The target is the gliding motility lipoprotein GldD from Flavobacteriales: MKQLIPTFFLAVLLVSCGKDQLSDHFNCKDINTKNNLKEYRDFLKNFYIEIPDNWKTELFYDEYSSSVFAADTTKNLTESFLLDISWRQGELNIDDAFKKQLQDSVLNTQRLTTIKDGMITFKNKPSFFNLAGGKQGNYNYQFFQLYVKTGMDEYITLTSKVYGDKKIARRICESIAYFNTLRIIK

The starting binder is a nanobody, numbered like the target by simple position along the chain shown: DVQLVESGGGSVQAGGSLRLSCAASGKNLRLFAMGWFRQAPGKEREGVAAGERVFGLTYYADSVKGRFTVSLDNAENTVYLQMNSLKPEDTALYYCAAISEFTVNLLPPELVSYWGQGTQVTVSS

Predicted complex (target, then binder):
């Protein structure tokens, strides 16, 4: 027997297991959230997220969206990151047109070039991430975006803004660790 | 509903100063970033200055750097534009804006969530 079946079976069937696909794309290792987490439910009751209880945290909503903003304002800008987790009403079709529109938007409105992107499964939902980089004033800057299709007419966005040169990759991985606390309601 | 109400426009001679203010009203608003745009006759609306209140980052158009200062009230919903060393080319209708996504490099209209009605600034030679 040429043994091709066992290798093929293992490689194909185990892609979605082991660790989250974002941690794989970003080579995140030994990243943990802080000990003082508080669970926040968005105002329109579409998700929970865990944020340290000593961070600046604010909840916003309108007719079609509901958000949790968070940032550790006890640190300098170049040692922190700004998180936004938002539920949005609207159709999200994750396809090549969406990818191009998103990447063109951050280029044209923020002067950021995509560093990496990918179609993934996040929380068992079809998802797309985009990491873009460039400058914001005198700072090197990275903008992480994750789109999670939660239904036919709704989705969640998770974003992180990272300024400056200190531990950029680690701060992205820490952001992913907080995003991994997401629980989708319904 | 969000309402943005500008004040402080008027006429001054070149080299003079004006201070614009803009108060926002509404509930549960995402107002971490606010700023100013302007539109001269026959020209497109352009970003002038903006600020965000989380870390105090600011944007200035090159044409106004060093002359204009944007500031946000720590308590809320008010943005100011101090305009010094005014020039005739600063003559425009100035709009307050609530900004959905702050950037230090650009202030494009596509990132504005809410607009004020505008206040006229006229700078004579």
């Amino acid at each position: 027997m040429k043994q091709l079946i066992p290798t093929f079976f293992l490689a194909v069937l185990l892609v979605s297991c082991g660790k989250d696909q974002l941690s794989d794309h970003f080579n995140c290792k030994d990243i943990n959230t802080k000990n003082n987490l508080k669970e926040y439910r968005d105002f329109l009751k579409n998700f929970y997220i865990e944020i340290p209880d000593n961070w600046k945290t604010e909840l916003f909503y309108d007719e079609y969206s509901s958000s949790v903003f968070a940032a550790d304002t006890t640190k300098n800008l170049t040692e922190s990151f700004l998180l936004d987790i938002s539920w949005r009403q609207g159709e999200l079709n994750i396809d090549d047109a969406f990818k191009k529109q998103l990447q063109d938007s951050v280029l044209n409105t923020q002067r950021l070039t995509t560093i990496k992107d990918g179609m993934i499964t996040f929380k068992n939902k079809p998802s797309f991430f985009n990491l873009a980089g460039g400058k914001q004033g005198n700072y090197n800057y990275q903008f992480f975006q994750l789109y999670v299709k939660t239904g036919m007419d709704e989705y969640i966005t998770l974003t992180s803004k990272v300024y400056g040169d200190k531990k950029i990759a680690r701060r992205i991985c820490e952001s992913i660790a907080y995003f991994n606390t997401l629980r989708i309601i319904k | 509903d969000v309402q943005l109400v500008e004040s402080g426009g008027g006429s001054v001679q070149a080299g003079g100063s004006l201070r614009l203010s803009c108060a926002a009203s509404g509930k549960n608003l995402r107002l971490f970033a606010m700023g100013w745009f302007r539109q001269a006759p026959g020209k497109e609306r352009e970003g002038v200055a903006a600020g965000e209140r989380v870390f105090g980052l600011t944007y200035y158009a090159d044409s106004v750097k060093g002359r204009f200062t944007v500031s946000l009230d720590n308590a809320e919903n008010t943005v100011y534009l101090q305009m010094n060393s005014l020039k005739p080319e600063d003559t425009a209708l100035y709009y307050c804006a609530a900004i959905s996504e702050f950037t230090v490099n650009l202030l494009p209209p596509e990132l504005v969530s809410y607009w004020g009605q505008g206040t006229q600034v006229t700078v004579s030679s």

The structures and binding effects described here are all computed from structure-based predictions; none has been measured.

## Positions 30, 55 and 110

Can smaller side chains do the work of Arg30 and Phe55? The variant is Arg30Ile/Phe55Val/Glu110Asp. In CDR1, binder Arg30 lies against the target's Phe60 and forms a salt bridge with its Asp84. In CDR2, Phe55 covers target Thr73, Leu77 and Leu82. Glu110, in CDR3, has no steady contact.

The variant ranks far worse, so the starting design remains the incumbent. The model offers no reliable placement, and so no new contacts to read. One likely factor is that Val is smaller than Phe and fills less of the greasy surface around Leu77 and Leu82.

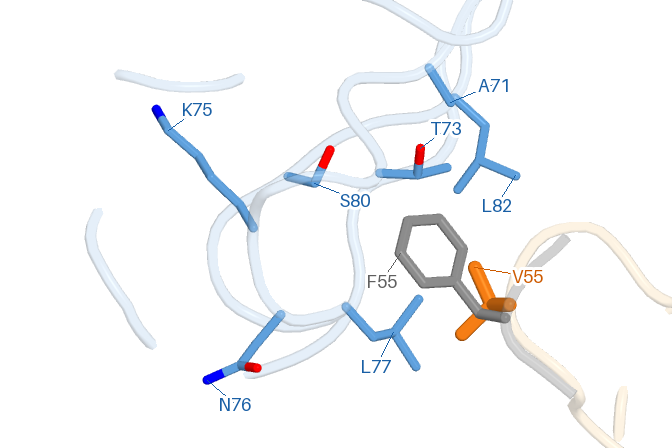
Close-up of Phe55Val laid onto the earlier design's pose, with the old side chain in gray, the new one in orange and target residues including Thr73, Leu77 and Leu82 in blue. Only one of the repeated predictions is pictured each time, with dashes for its possible hydrogen bonds; the text follows the consensus of the predictions, so the two can differ.

## The same three positions, new residues

What if position 30 stays polar but loses its charge, while position 55 becomes proline? The variant is Arg30Gln/Phe55Pro/Glu110Val. The old contacts are as before: Arg30 with target Phe60 and Asp84, Phe55 with Thr73, Leu77 and Leu82, and none for Glu110.

This too is a far poorer predicted binder, and the incumbent stands. The binder cannot be placed with any certainty. Pro lacks the aromatic ring of Phe, which may leave the target's leucines poorly covered, though the three mutations can't be separated.

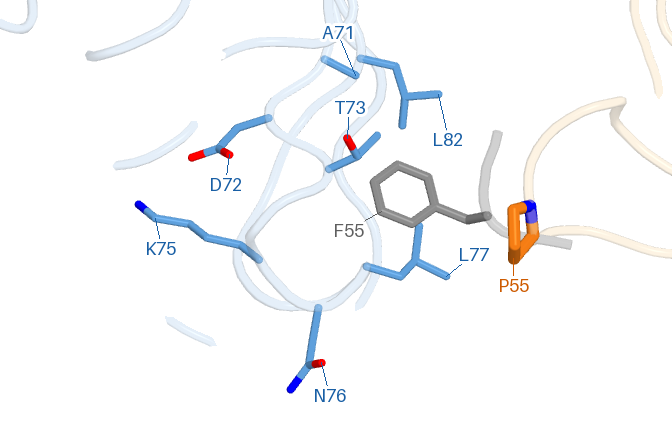
Close-up of Phe55Pro laid onto the earlier design's pose, near the target's Thr73, Leu77 and Leu82.

## Positions 55, 103 and 106

Would the Phe55 site accept a charge? The variant is Phe55Arg/Thr103Asp/Leu106Phe. Phe55 sits on target Thr73, Leu77 and Leu82. In CDR3, Thr103 touches the target's Gln110, and Leu106 rests on Thr109, Gln110 and Arg111.

By the score, the variant is far inferior to the incumbent, which is kept. No dependable pose emerges. Arg probably suits this spot badly, since it brings a positive charge to a place where Phe met two leucines.

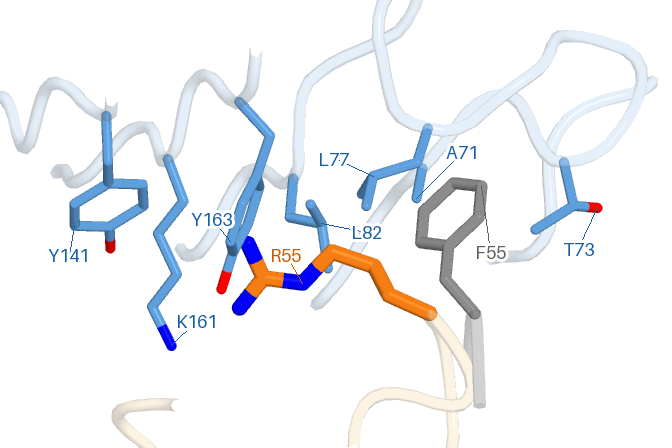
Close-up of Phe55Arg laid onto the earlier design's pose, near the target's Thr73, Leu77 and Leu82.

## Positions 30, 32 and 106

Can an aromatic residue move from position 32 to position 30? The variant is Arg30Trp/Phe32Ala/Leu106Tyr. Arg30 has its salt bridge with target Asp84 and its contact with Phe60. Its CDR1 neighbor Phe32 meets target Glu58, Phe60 and Phe69, and Leu106 touches Thr109, Gln110 and Arg111.

The variant ranks level with the incumbent, so nothing is carried forward. Trp30 now covers target Glu58, Phe60 and Phe69, while Ala32 has no steady contact; Tyr106 keeps Thr109 and Arg111. The new Trp probably makes up for the lost Phe by covering the same three residues.

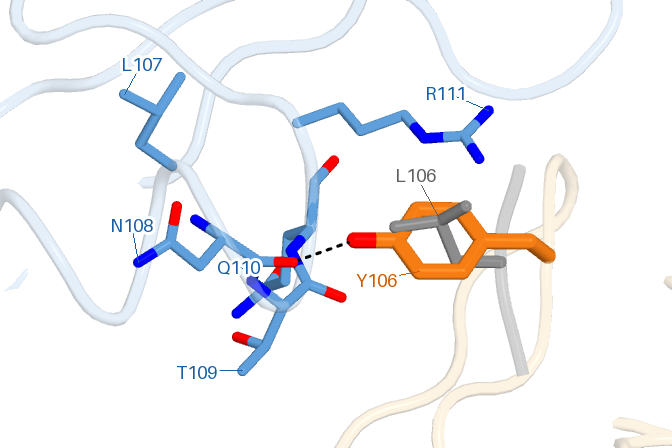
Close-up of Leu106Tyr beside the target's Thr109, Gln110 and Arg111.

## Positions 52, 57 and 110

Does CDR2 need a greasy residue at position 57? The variant is Glu52Asp/Leu57Asn/Glu110Ser. Leu57 touches the target's Leu77 and Tyr163, whereas Glu52 and Glu110 make no steady contact.

The variant is a better predicted binder and becomes the incumbent, carrying all three mutations forward. Asn57 keeps only a marginal contact with Leu77. Elsewhere, Phe55 gains target Asn76 and Phe102 gains Leu77 and Leu82, while Phe32 loses Glu58, Thr103 loses Gln110 and Val104 loses Gly137. The fuller aromatic coverage may help, but which mutation matters is unresolved.

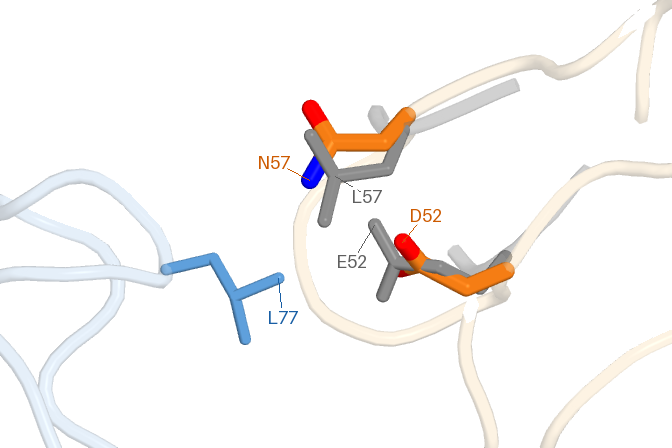
Close-up of Leu57Asn and Glu52Asp near the target's Leu77, with the old binder laid onto the new pose.

## Positions 30, 32 and 102

How do the CDR1 contacts and Phe102 respond to a joint change? The variant is Arg30Pro/Phe32Asn/Phe102Trp. Arg30 holds target Asp84 and Phe60, and Phe32 covers Phe60 and Phe69. In CDR3, Phe102 lies against target Leu77, Leu82 and Tyr163, and its backbone hydrogen-bonds to Lys161.

The variant ranks far worse and the incumbent stays. Its position on the target is too uncertain to interpret. Polar Asn is probably a weak substitute for Phe beside two target phenylalanines.

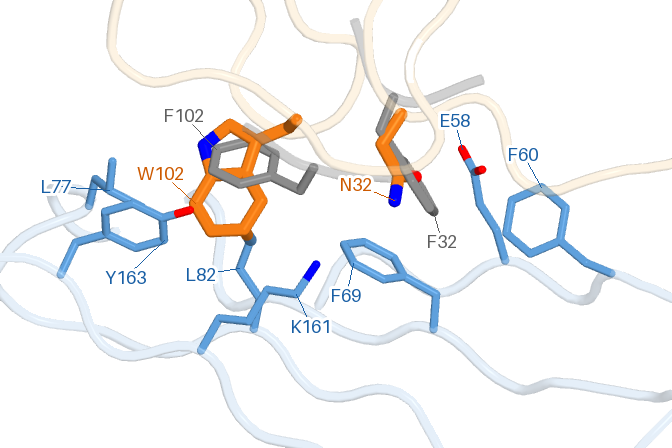
Close-up of Phe102Trp and Phe32Asn, with target residues including Phe60, Phe69, Leu77, Leu82 and Tyr163.

## Positions 30, 32 and 55

Is being aromatic enough at positions 32 and 55? The variant is Arg30Glu/Phe32Trp/Phe55Tyr. Arg30 pairs with target Asp84 and touches Phe60; Phe32 meets Phe60 and Phe69; Phe55 now covers Thr73, Asn76, Leu77, Ser80 and Leu82.

The variant is far inferior by the score, leaving the incumbent in place. Its modelled pose can't be trusted. Glu30 puts a negative charge where Arg30 paired with the negative Asp84, so repulsion is a plausible contributor.

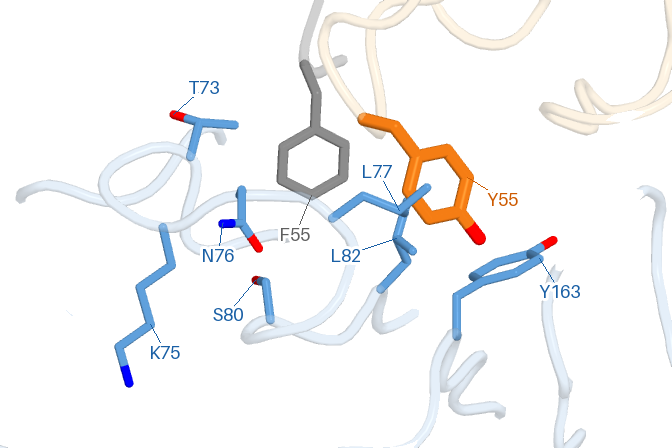
Close-up of Phe55Tyr laid onto the earlier design's pose, near the target's Thr73, Asn76, Leu77, Ser80 and Leu82.

## Positions 55, 57 and 59

Could larger or charged side chains gain more from CDR2? The variant is Phe55Trp/Asn57Arg/Tyr59Asn. Phe55 covers target Thr73, Asn76, Leu77, Ser80 and Leu82. Asn57 only grazes Leu77, and Tyr59 has slight contact with Leu77 and Tyr139.

It proves a far poorer predicted binder, and the incumbent is unchanged. The prediction doesn't settle on an interface. Trp is bulkier than Phe and may not fit in its place, although Arg57 or Asn59 could equally be at fault.

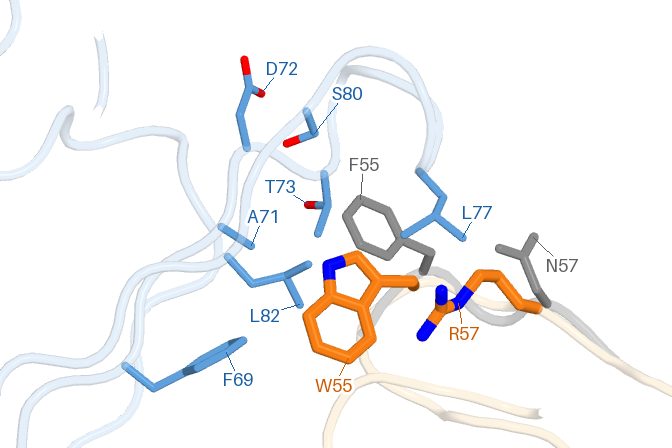
Close-up of Phe55Trp and Asn57Arg laid onto the earlier design's pose, near the target's Thr73, Leu77, Ser80 and Leu82.

## Positions 54, 55 and 103

Can aliphatic side chains alone hold the CDR2 contact? The variant is Val54Ala/Phe55Ile/Thr103Asp. Val54 touches target Phe69 and Leu82, beside Phe55 on its five-residue patch from Thr73 to Leu82. Thr103 has marginal contact with Gln136 and Tyr163.

The variant ranks far worse; the incumbent holds. Where the binder would sit is unclear. Ala54 and Ile55 are both smaller than the residues they replace, which likely thins the hydrophobic contact.

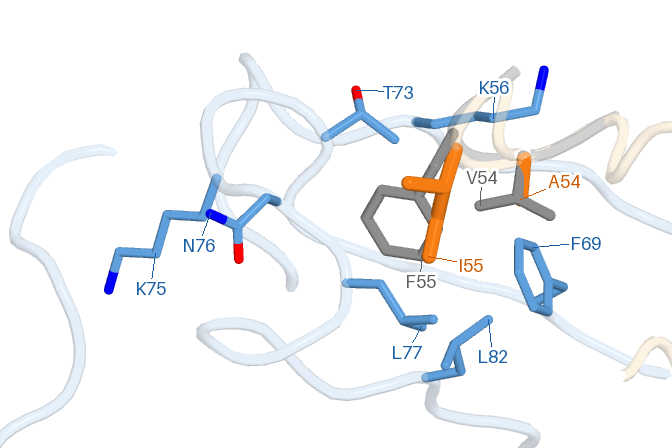
Close-up of Phe55Ile and Val54Ala laid onto the earlier design's pose, near the target's Phe69, Thr73, Leu77 and Leu82.

## Tryptophan at positions 32 and 102

Do two larger aromatics improve on two phenylalanines? The variant is Arg30Ile/Phe32Trp/Phe102Trp. Arg30 has its salt bridge with target Asp84, Phe32 its contacts with Phe60 and Phe69, and Phe102 its contacts with Leu77, Leu82 and Tyr163, plus a backbone hydrogen bond to Lys161.

By the score this variant is far inferior, and the incumbent remains. No interface can be read from the model. The extra bulk of Trp may be hard to fit at these sites, but the loss of Arg30's charge is mixed in.

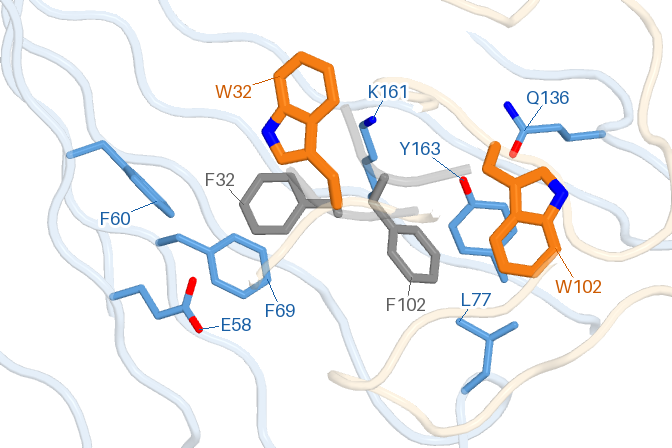
Close-up of Phe102Trp and Phe32Trp laid onto the earlier design's pose, with target residues including Phe60, Phe69, Leu77, Lys161 and Tyr163.

## Positions 28, 55 and 104

What does a switch to flexible, greasy side chains do? The variant is Asn28Leu/Phe55Met/Val104Met. In CDR1, Asn28 touches target Tyr61 and hydrogen-bonds to its backbone. Phe55 covers its patch from Thr73 to Leu82. In CDR3, Val104 touches Gln136, Tyr139 and Tyr163, and its backbone hydrogen-bonds to Gln136.

The variant is a far poorer predicted binder, so the incumbent stays. This time the contacts are readable. Leu28 still touches Tyr61 but loses the hydrogen bond, and Met55 keeps only Thr73. Met104 gains Leu77 and retains its backbone bond. Arg53 gains a backbone hydrogen bond to Lys56, while Val54 loses Leu82. The shrunken contact at position 55 is the likeliest problem.

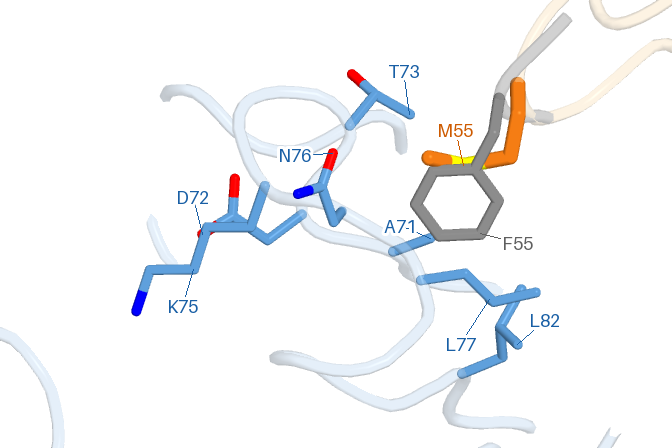
Close-up of Phe55Met near the target's Thr73, Asn76, Leu77 and Leu82.

## Positions 59, 103 and 104

How much polarity does this stretch of CDR3 accept? The variant is Tyr59Phe/Thr103Lys/Val104Ser. Tyr59 has slight contact with target Leu77 and Tyr139, and Thr103 with Gln136 and Tyr163. Val104 sits against Gln136, Tyr139 and Tyr163, with a backbone hydrogen bond to Gln136.

The variant ranks far worse and the incumbent is retained. The computed complex is too unsure to show new contacts. Ser is smaller and more polar than Val, so it probably gives the two target tyrosines less to rest on.

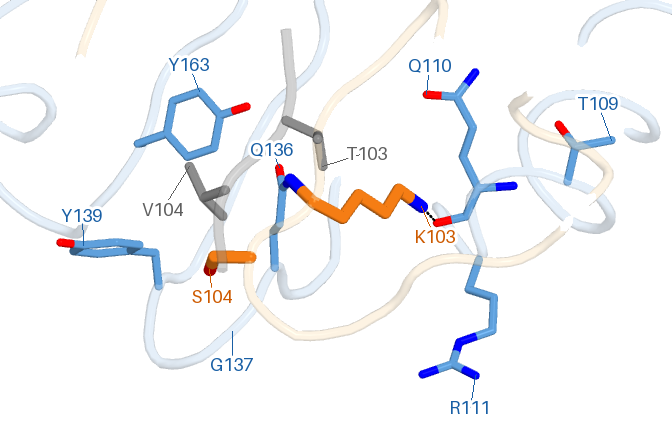
Close-up of Val104Ser and Thr103Lys, with target residues including Gln136, Tyr139 and Tyr163.

## Positions 54, 101 and 110

Does the CDR3 salt bridge matter? The variant is Val54Ile/Glu101Pro/Ser110Glu. Val54 touches target Phe69 and Leu82, Glu101 forms a salt bridge with Lys161, and Ser110 has no steady contact.

The variant is far inferior by the score, and the incumbent keeps its place. Its binding pose is left unresolved. Pro has no charge to offer Lys161, so losing that salt bridge is a reasonable suspect, if not a proven one.

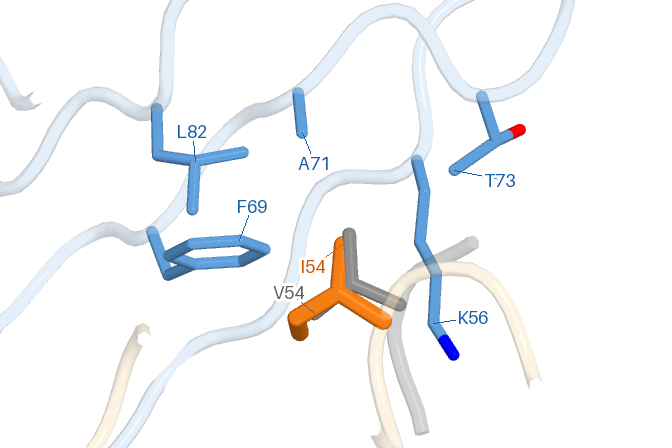
Close-up of Val54Ile near the target's Lys56, Phe69 and Leu82.

## Positions 53, 59 and 102

Can a flexible side chain replace Phe102? The variant is Arg53Leu/Tyr59Phe/Phe102Met. Arg53 has marginal contact with target Lys56, and Tyr59 with Leu77 and Tyr139. Phe102 covers Leu77, Leu82 and Tyr163, while its backbone hydrogen-bonds to Lys161.

The variant ranks worse, though not drastically, and the incumbent stays. Met102 keeps Leu82 and Tyr163 but loses Leu77 and the backbone bond. Leu53 still grazes Lys56, and Phe59 has no steady contact. Val54 loses Leu82, and Val104 loses its backbone bond to Gln136. Met lacks Phe's ring, which may explain part of the weaker contact.

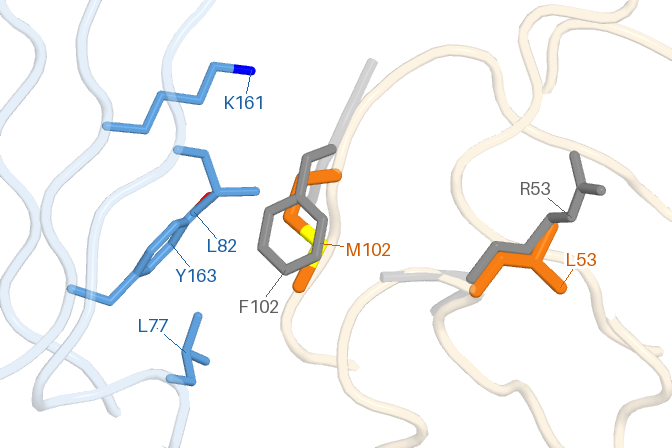
Close-up of Phe102Met and Arg53Leu, with the target's Leu77, Leu82, Lys161 and Tyr163.

## Positions 105, 108 and 111

What do changes farther along CDR3 do? The variant is Asn105Asp/Pro108Asn/Leu111Thr. Asn105 touches the target's Gly137; Pro108 and Leu111 have no steady contact in the incumbent.

The variant is a better predicted binder and becomes the incumbent, adding these mutations to the three already carried. Asp105 has only slight contact with Gln136 and Gly137, Asn108 and Thr111 still have none, and Val54 loses Leu82. These contacts don't explain the gain.

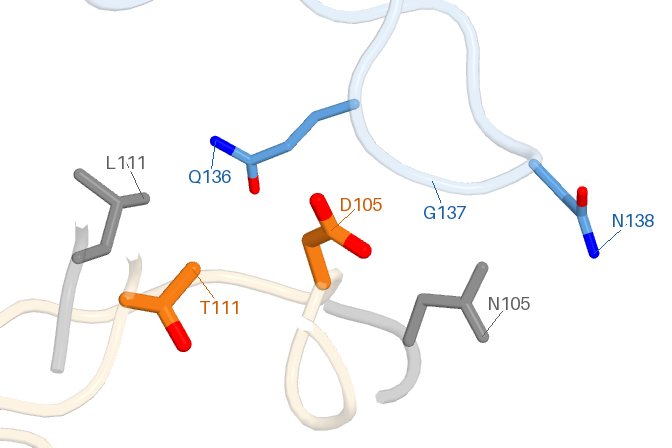
Close-up of Asn105Asp and Leu111Thr near the target's Gln136, Gly137 and Asn138.

## Positions 28, 32 and 55

Will CDR1 accept negative charge? The variant is Asn28Asp/Phe32Asp/Phe55Pro. Asn28 touches target Tyr61 and hydrogen-bonds to both its backbone and its side chain. Phe32 covers Phe60 and Phe69, and Phe55 covers Thr73, Asn76, Leu77, Ser80 and Leu82.

The variant ranks far worse, and the incumbent stands. The model gives no firm placement. A charged Asp32 is probably a poor match for two target phenylalanines, but Pro55 changes a second major contact at the same time.

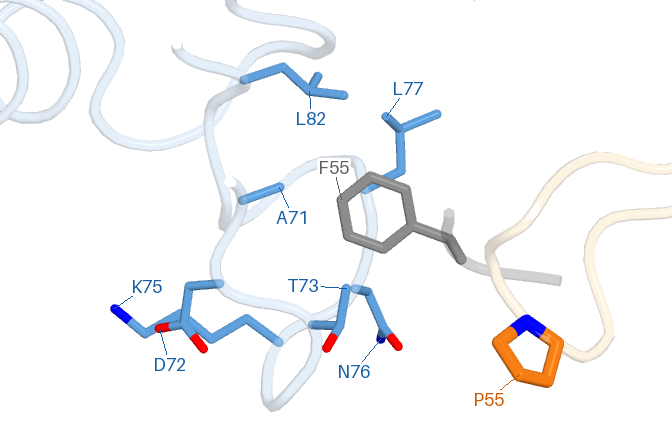
Close-up of Phe55Pro laid onto the earlier design's pose, near the target's Thr73, Asn76, Leu77 and Leu82.

## The final design

The overall best is the variant that added Asn105Asp/Pro108Asn/Leu111Thr to Glu52Asp/Leu57Asn/Glu110Ser. It is a far better predicted binder than the starting design: DVQLVESGGGSVQAGGSLRLSCAASGKNLRLFAMGWFRQAPGKEREGVAAGDRVFGNTYYADSVKGRFTVSLDNAENTVYLQMNSLKPEDTALYYCAAISEFTVDLLNPSTVSYWGQGTQVTVSS

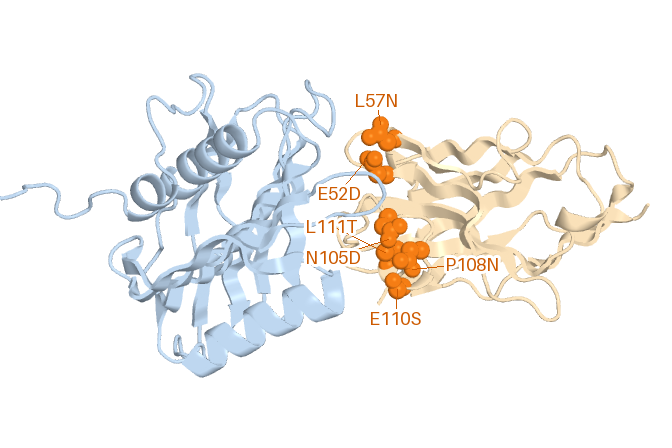
The whole final complex, with the target in pale blue, the binder in pale orange and the side chains that differ from the start as orange spheres.

## What this target wants from a binder

The predictions favor a largely aromatic contact built from three binder phenylalanines. Phe55 covers target Thr73, Asn76, Leu77, Ser80 and Leu82, and every variant that replaced it ranked far worse, whether with a small, charged, flexible or other aromatic residue. Each also carried other mutations, so the case for Phe is strong but not isolated. Phe102 is best kept too: variants with Trp ranked far worse and the one with Met worse, again in company.

In CDR1, the target's Phe60 and Phe69 favor an aromatic partner. Phe32 fills that role, although Trp30 with Ala32 held level. Arg30 adds a salt bridge with Asp84, so it is a sensible default rather than a proven necessity. Asn28 suits Tyr61, through hydrogen bonds that Leu could not keep.

Around these, the predictions favor keeping Val54 and Val104 as modest hydrophobic contacts and Glu101 as the partner for Lys161. They advise against placing charge or proline at the main contact sites.

The gains came from two sets of changes with little or no direct contact: positions 52, 57 and 110, then 105, 108 and 111. Such positions are worth exploring while the phenylalanines stay fixed, but which mutation in each set helps remains unknown.